# Reading a nanobody interface, substitution by substitution

The target is a MIP18 family-like domain-containing protein from Hyphomicrobiales: MREAFQQAEVIERIRQQLSSVIDPEIGRGIVEMGLIYLIEAGPAGDVHIMMTTTTKGCPASAFLADAVRACAGSVIGVTNVDVELTYDPPWNPSMMAP

The starting binder is a nanobody: EVQLVESGGRLVRTGGSLRLSCAASGYTISDYAIGWFRQAPGKEREVVAAIASIVGRTWYADSVKGRFTISRDNAKNTVYLQMNSLKPEDTAVYYCARGRYRNILYAPYGEYDYWGQGTQVTVSS

Predicted complex (target, then binder):
Amino acid sequence: MREAFQQAEVIERIRQQLSSVIDPEIGRGIVEMGLIYLIEAGPAGDVHIMMTTTTKGCPASAFLADAVRACAGSVIGVTNVDVELTYDPPWNPSMMAP
Amino acid sequence: EVQLVESGGRLVRTGGSLRLSCAASGYTISDYAIGWFRQAPGKEREVVAAIASIVGRTWYADSVKGRFTISRDNAKNTVYLQMNSLKPEDTAVYYCARGRYRNILYAPYGEYDYWGQGTQVTVSS
């Protein structure tokens, strides 16, 4: 109960921090663009993030993944961050916030 | 407008099975997390199962693990809760609800912004 509540708070803080990461190709926040597919946090502060890019094979994908890892890792309570890049499903513009 | 309509609740015997449906309109169900909640008389609403947006990761409360299965059919824009091995303590009004933020699974204690009207499940001895 308390552990699940703490994990939810960590996830929300991560989402808020990731909202400031900008996709250099589009110039919009990656959370707003729907590039973050999943944020999970374990009780030890171990975080797993699934993300995508607008285009498979984008040269900036490693840079964005590194930015996401660093940004999530800055949140109090996070002990390590694993960022997984996926294109299943492929991103499409309908995933963007209006 | 976003709407969620639950159906399938009824009276069943202990050990029986039942499938609830949550039909969504006004949005695409794979874009948001969906949770199933229940509220028994005199008790607080509790989350029983959730399915993440996009990637379909699932979560279950300990009280229903192994007995309940959440799934979705994107073509029908519908989320299901398959309930097996039902017990009297599963008696409750069941609600589906949409997570507030698209594309991100919050733990089952996240914010949900649209709720169905509920469907009654009664499990008799």

The site spans target helices, strands and loops. The binder's CDR2 loop covers target Y37, L38, E40, M50 and P89, while CDR3 reaches helical target residues including E12, R15 and M95. Numbering runs sequentially along each chain, without an antibody scheme.

Every structure and binding outcome here is computed, not measured. Each candidate is compared with the reference, the best design so far.

## D31->R and I104->T

Q: Binder D31 has no steady target contact, while I104 rests against target R15 and I39. Does the D31->R, I104->T variant weaken or strengthen the predicted association?

A: It does neither, so the starting design remains the reference. R31 hydrogen-bonds to target S94, but T104 touches only target I39, and two hydrogen bonds disappear elsewhere. Gains and losses may cancel.

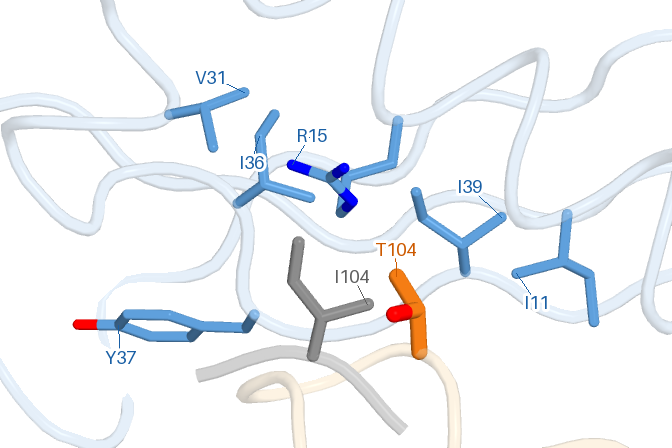
I104->T near target R15 and I39, with the old side chain gray, the new one orange and target residues blue. In every panel, a dashed line is a polar contact in that particular model; only those that persist from model to model count as bonds in the text.

## D31->R, A52->N and N103->D

Q: Binder D31 has no steady partner, A52 grazes target L38, and N103 hydrogen-bonds to the backbone of target M95. Is combining D31->R, A52->N and N103->D beneficial, detrimental or neutral?

A: Beneficial in the prediction, and all three enter the reference. R31 meets target M95, N52 contacts target L38 and hydrogen-bonds to the Y37 backbone, and D103 brushes target I36 to L38. The new hydrogen bond may help, but no substitution can take sole credit.

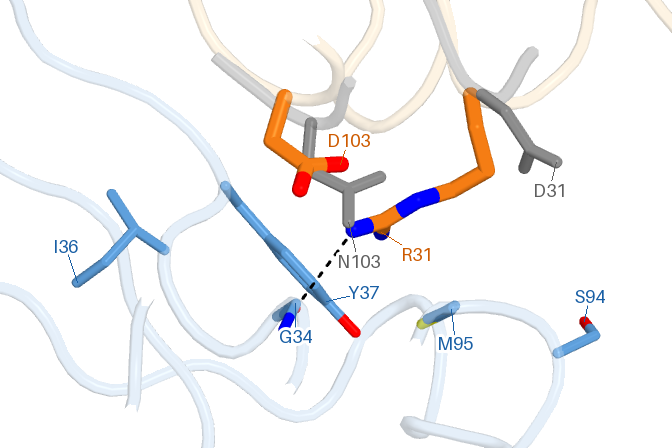
N103->D and D31->R near target I36, Y37, S94 and M95.

## V55->Y and D103->H

Q: Binder V55 nestles against target Y37, L38 and M50, while D103 skims target I36 to L38. Do V55->Y and D103->H make a weaker binder?

A: Yes, far weaker by prediction, and both are dropped. No reliable pose emerges, so crowding by the larger rings is only a guess.

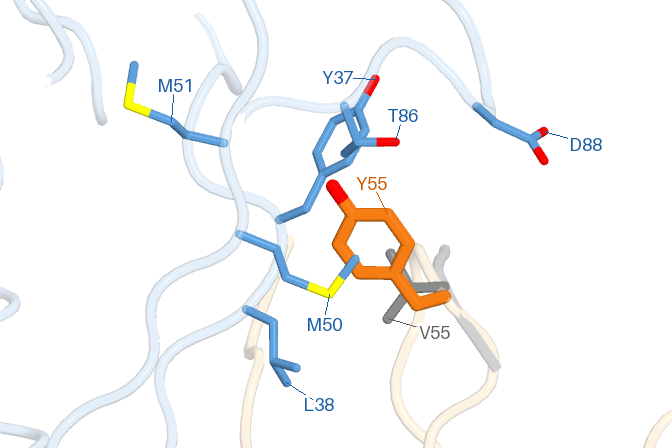
V55->Y, overlaid on the reference pose, near target Y37, L38 and M50.

## S53->I and I104->T

Q: Binder S53 has no lasting target contact, and I104 lies against target R15 and I39. Do S53->I and I104->T strengthen or weaken the modelled complex?

A: They strengthen it, and both carry forward. Neither new residue touches the target steadily, so the contacts do not explain the gain.

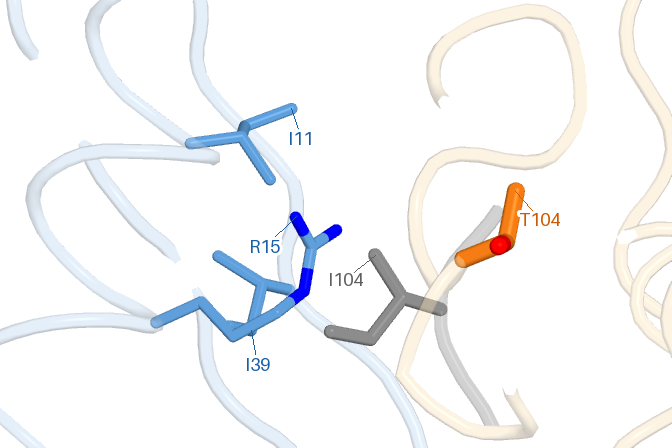
I104->T beside target I11, R15 and I39.

## G99->A

Q: Binder G99, in CDR3, makes no steady target contact. Does G99->A weaken or strengthen the predicted association?

A: It strengthens it and joins the reference. A99 has no steady contact either, but the pose shifts. Binder D103 now lies against target L38 and I39, with a backbone-to-backbone hydrogen bond to I39, while binder Y109 leaves target A8. Alanine is less flexible than glycine and may steady the loop.

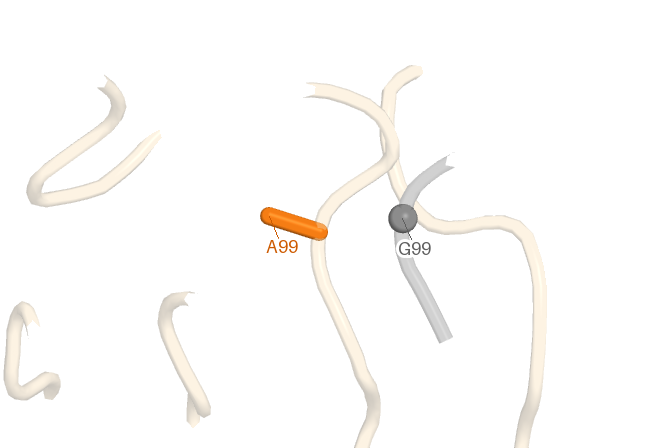
G99->A, with no target residue close enough to draw.

## N52->Y

Q: Binder N52 touches target L38 and hydrogen-bonds to the Y37 backbone. Which label fits N52->Y: beneficial, detrimental or neutral?

A: Strongly detrimental in the prediction, so N52 stays. The variant cannot be placed reliably. Tyrosine is plausibly too large to bond to the backbone as the short amide does.

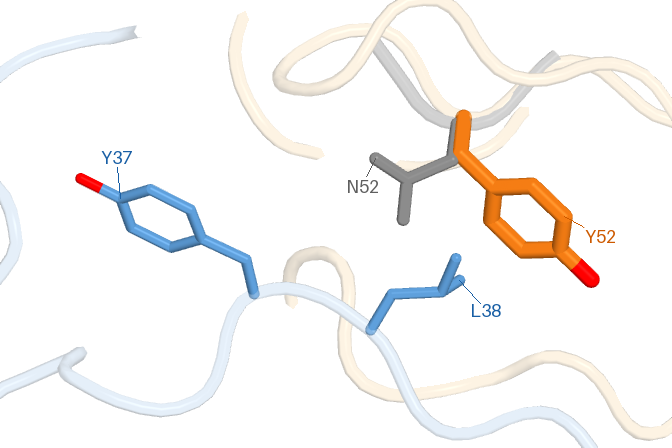
N52->Y beside target Y37 and L38.

## E111->L

Q: Binder E111, in CDR3, has no steady target partner. Does E111->L make a weaker binder?

A: No, it is predicted to make a stronger one, which becomes the reference. L111 leans on target E12, and binder Y106 gains a hydrogen bond to target Q7. Removing a negative charge near a target glutamate may allow closer packing.

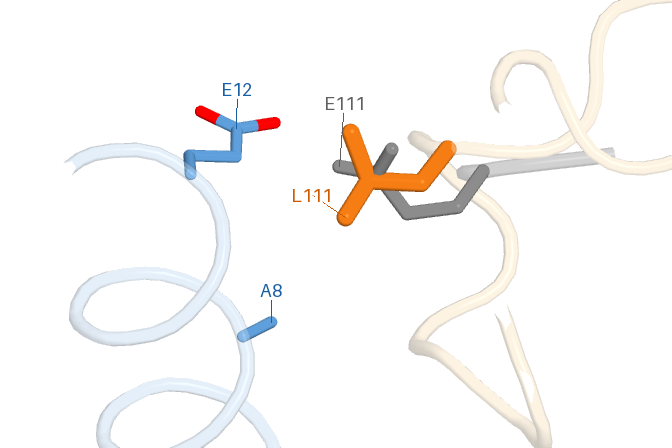
E111->L near target A8 and E12.

## R57->F

Q: Binder R57, in CDR2, touches target L38 and forms a salt bridge with target E40. Does R57->F strengthen or weaken the modelled complex?

A: It weakens it greatly, so R57 stays. F57 meets target Y37, L38 and M50, but the pose shifts and binder N52 loses its contacts. Nonpolar packing apparently cannot replace the charge pair.

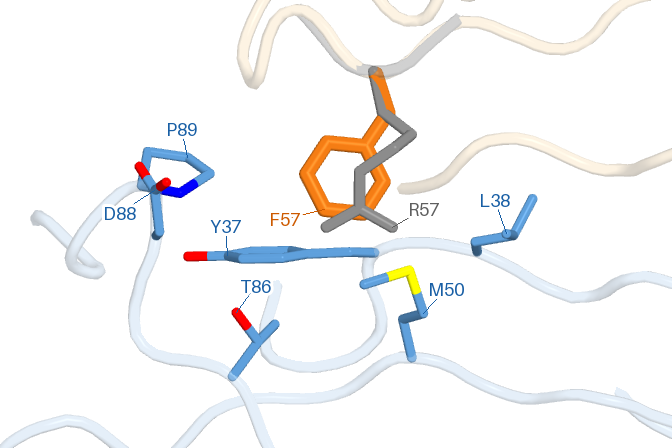
R57->F near target Y37, L38 and M50, with the old binder overlaid on the new pose.

## R102->P, D103->N and L105->A

Q: Binder R102 hydrogen-bonds to the backbone of target M95. D103 holds target L38 and I39 and by now forms a salt bridge with target R15, while L105 touches target E40. Do R102->P, D103->N and L105->A weaken or strengthen the predicted association?

A: They weaken it sharply, and none is kept. In a shifted pose, P102 has no steady contact, N103 meets target I36, and A105 meets target I11. Losing the salt bridge and backbone bonds probably hurts, though the three effects are entangled.

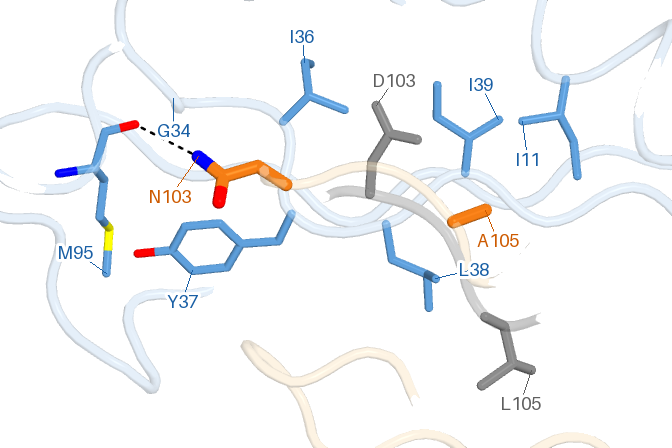
D103->N and L105->A near target I11, I36, L38 and I39.

## D103->W

Q: Binder D103 pairs with target R15 and holds target L38 and I39. Is D103->W beneficial, detrimental or neutral?

A: Highly detrimental to computed binding, so it is dropped. W103 keeps the packing and the backbone bond to target I39, but cannot form a salt bridge. Binder Y101 and Y106 also lose their contacts. Bulk seems a poor replacement for charge.

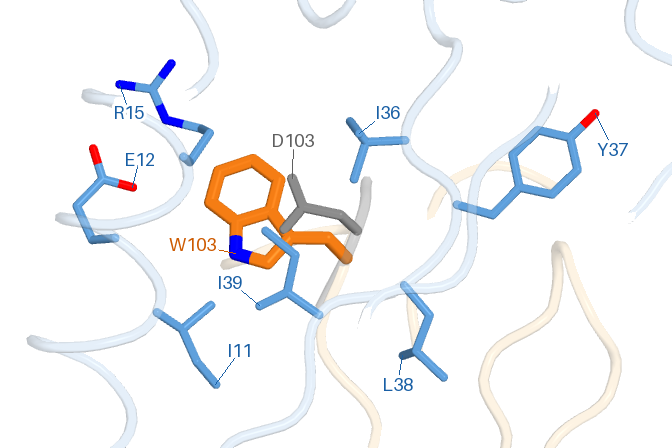
D103->W beside target R15, L38 and I39.

## P108->M and L111->Y

Q: In CDR3, binder P108 sits against target A4, F5 and A8, and L111 against target E12. Do P108->M and L111->Y make a weaker binder?

A: Yes, much weaker in the model, and the reference stands. M108 reaches only target A4 and F5, Y111 moves to target A8, and binder R31 leaves target M95. The larger side chains may fit this helix less closely.

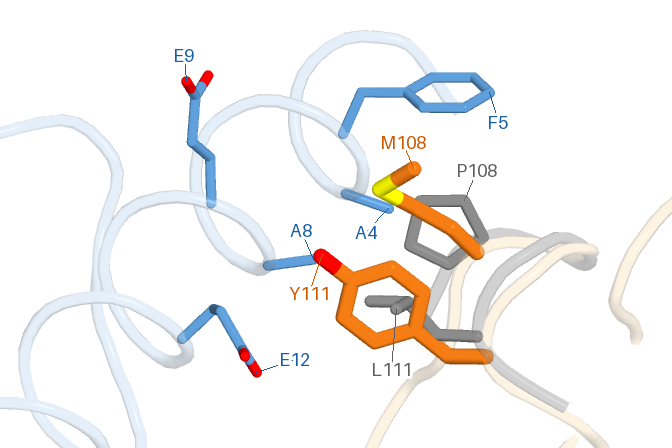
P108->M and L111->Y near target A4, F5, A8 and E12.

## N52->D, T104->V and L105->I

Q: Binder N52 engages target L38 and the Y37 backbone, T104 grazes target R15 and L38, and L105 touches target E40. Do N52->D, T104->V and L105->I strengthen or weaken the modelled complex?

A: They weaken it severely and are discarded. With no dependable pose, the cause is uncertain. One possibility is that aspartate lacks asparagine's side-chain hydrogen-bond donor.

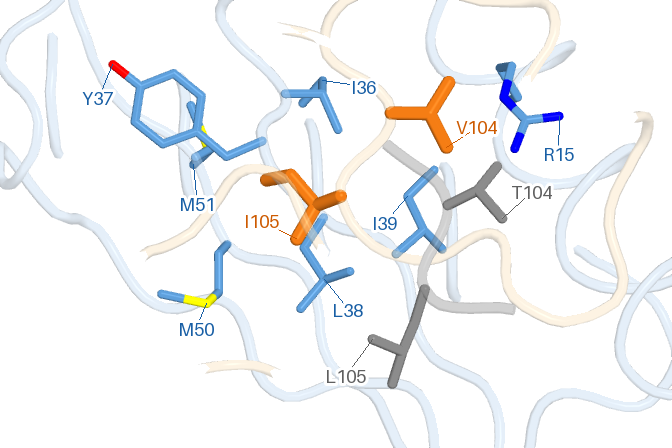
L105->I and T104->V, overlaid on the reference pose, near target R15, L38 and I39.

## R31->H, R100->V and P108->Q

Q: Binder R31 touches target S94 and M95, bonding to the S94 backbone. R100 has no steady partner, and P108 covers target A4, F5 and A8. Do R31->H, R100->V and P108->Q weaken or strengthen the predicted association?

A: They weaken it greatly, and none carries forward. H31 still meets target S94 and M95, V100 has no steady contact, and Q108 only brushes target F5. Lost helix packing is a plausible cause, though it is not isolated.

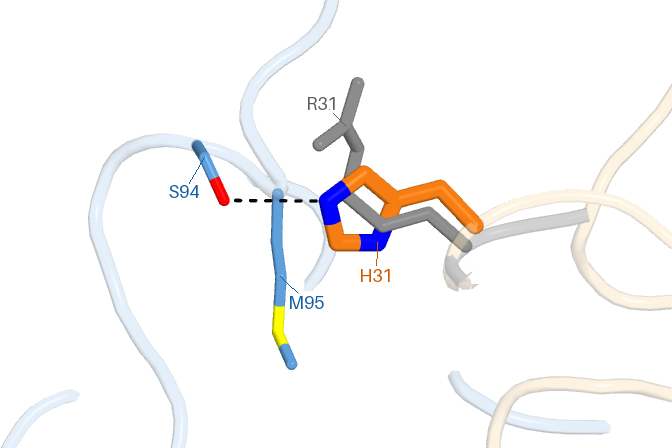
R31->H beside target S94 and M95.

## Y106->F

Q: Binder Y106, in CDR3, hydrogen-bonds to target Q7. Is Y106->F beneficial, detrimental or neutral?

A: About neutral in the prediction, so Y106 remains. Lacking the hydroxyl, F106 only skims target A4 and Q7, which suggests that the hydrogen bond adds little.

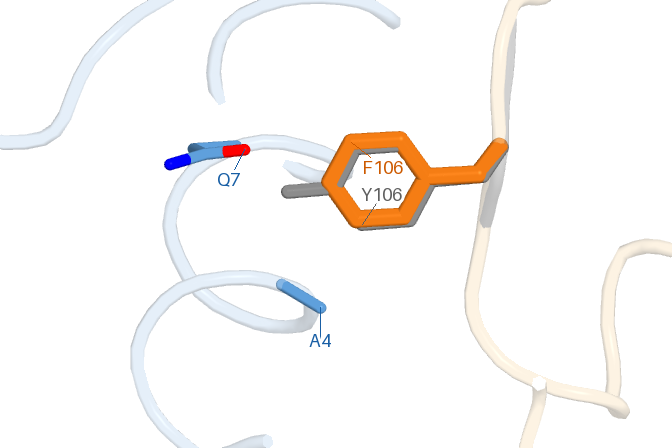
Y106->F near target A4 and Q7.

## R57->Y, Y101->L and Y106->A

Q: Binder R57 touches target L38 and pairs with target E40, Y101 rests on target R15, and Y106 bonds to target Q7. Do R57->Y, Y101->L and Y106->A make a weaker binder?

A: Yes, predicted binding is far weaker, and all are dropped. The pose shifts: Y57 meets target Y37, L38 and M50, L101 stays on target R15, and A106 touches target I11. As with R57->F, the salt bridge and binder N52's contacts vanish, suggesting a shared cause.

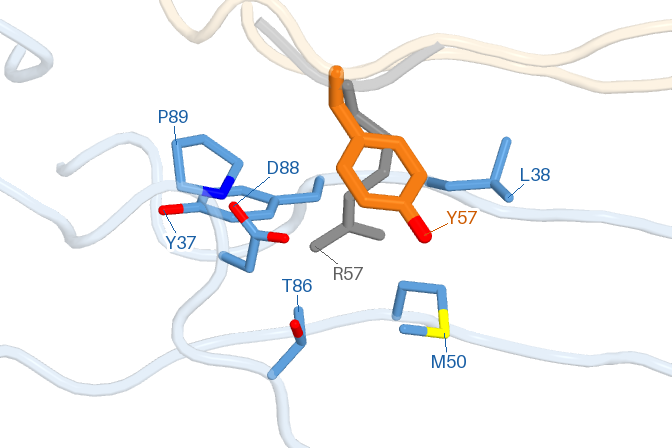
R57->Y near target Y37, L38 and M50, with the old binder overlaid on the new pose.

## D103->G

Q: Binder D103 engages target R15, L38 and I39. Does D103->G strengthen or weaken the modelled complex?

A: It weakens it greatly and is not kept. G103 merely grazes target I36 and Y37, with neither the salt bridge nor the backbone bond. Extra flexibility may compound the loss of charge.

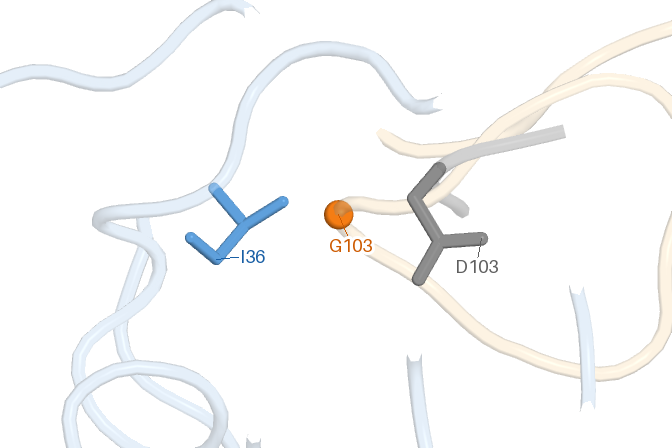
D103->G near target I36, with the old binder overlaid on the new pose.

## Y101->R

Q: Binder Y101, in CDR3, lies against target R15. Does Y101->R weaken or strengthen the predicted association?

A: It weakens it, so Y101 stays. R101 gains a salt bridge with target E12 but sits against the positive target R15. That repulsion, along with packing lost elsewhere on target L38 and M95, may outweigh the gain.

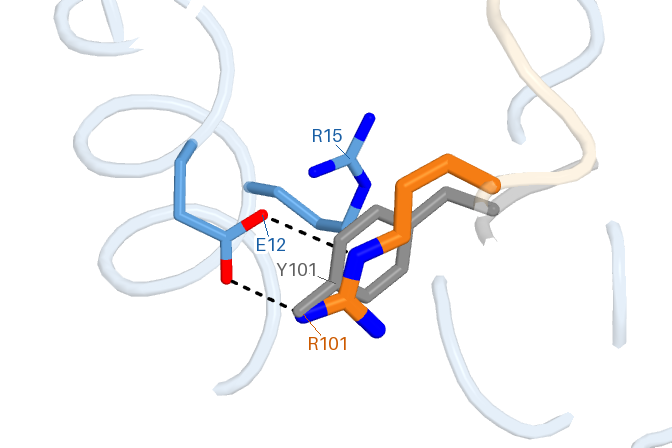
Y101->R beside target E12 and R15.

## R31->N

Q: Binder R31, in CDR1, touches target S94 and M95 and bonds to the S94 backbone. Which label fits R31->N: beneficial, detrimental or neutral?

A: Roughly neutral for computed binding, leaving the reference unchanged. N31 hydrogen-bonds to target S94, and binder R102 picks up that residue's backbone, perhaps compensating.

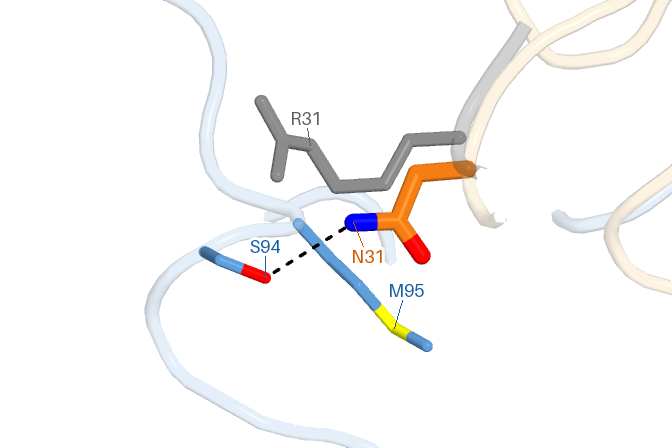
R31->N near target S94 and M95.

## D103->N

Q: Binder D103 forms a salt bridge with target R15, touches target L38 and I39, and bonds to the I39 backbone. Does D103->N alone make a weaker binder?

A: Yes, far weaker by prediction, so D103 stays. N103 keeps the backbone bond and adds a hydrogen bond to target I36, but the salt bridge is gone, and binder R102 sits near the like-charged target R15. Since asparagine nearly matches aspartate in shape, charge is the likely difference.

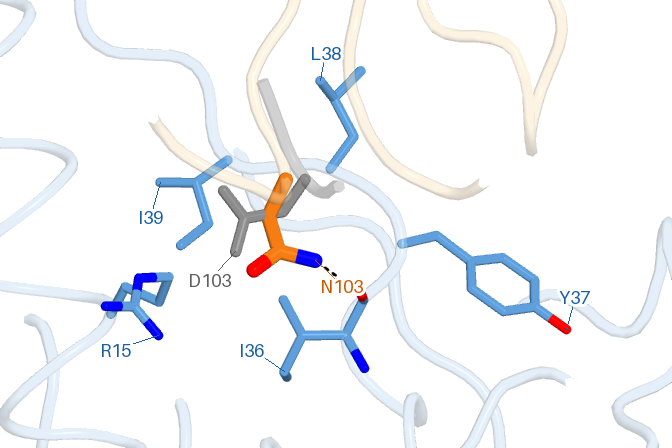
D103->N beside target R15, I36 and I39.

## The resulting design

The best design carries D31->R, A52->N, S53->I, G99->A, N103->D, I104->T and E111->L. It is predicted to bind far better than the start, with a confidently modelled interface.

Its sequence is: EVQLVESGGRLVRTGGSLRLSCAASGYTISRYAIGWFRQAPGKEREVVAAINIIVGRTWYADSVKGRFTISRDNAKNTVYLQMNSLKPEDTAVYYCARARYRDTLYAPYGLYDYWGQGTQVTVSS

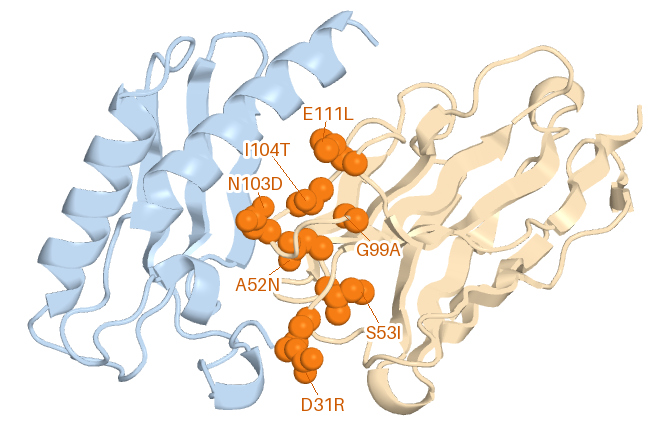
The final complex, with the target pale blue, the binder pale orange and side chains that differ from the start as orange spheres.

## What this target wants

The predictions favor two charge pairs: binder D103 with target R15, and binder R57 with target E40. They also favor hydrogen bonds to the target's backbone, from a short amide at binder 52 to target Y37 and from the backbone of binder 103 to target I39.

Around these, the favored design places compact nonpolar side chains: binder I54 and V55 by target Y37, P108 by target F5, and L111 by target E12. The evidence for V55 and P108 comes from combined substitutions, and I54 is never varied. Alanine is preferred to glycine at binder 99, even without a steady contact. Binder 31 tolerates asparagine, and binder 106 tolerates phenylalanine.

On the binder, the predictions argue against removing the negative charge at 103, putting aromatic rings at 52 or 57, and adding a positive charge at 101, next to target R15.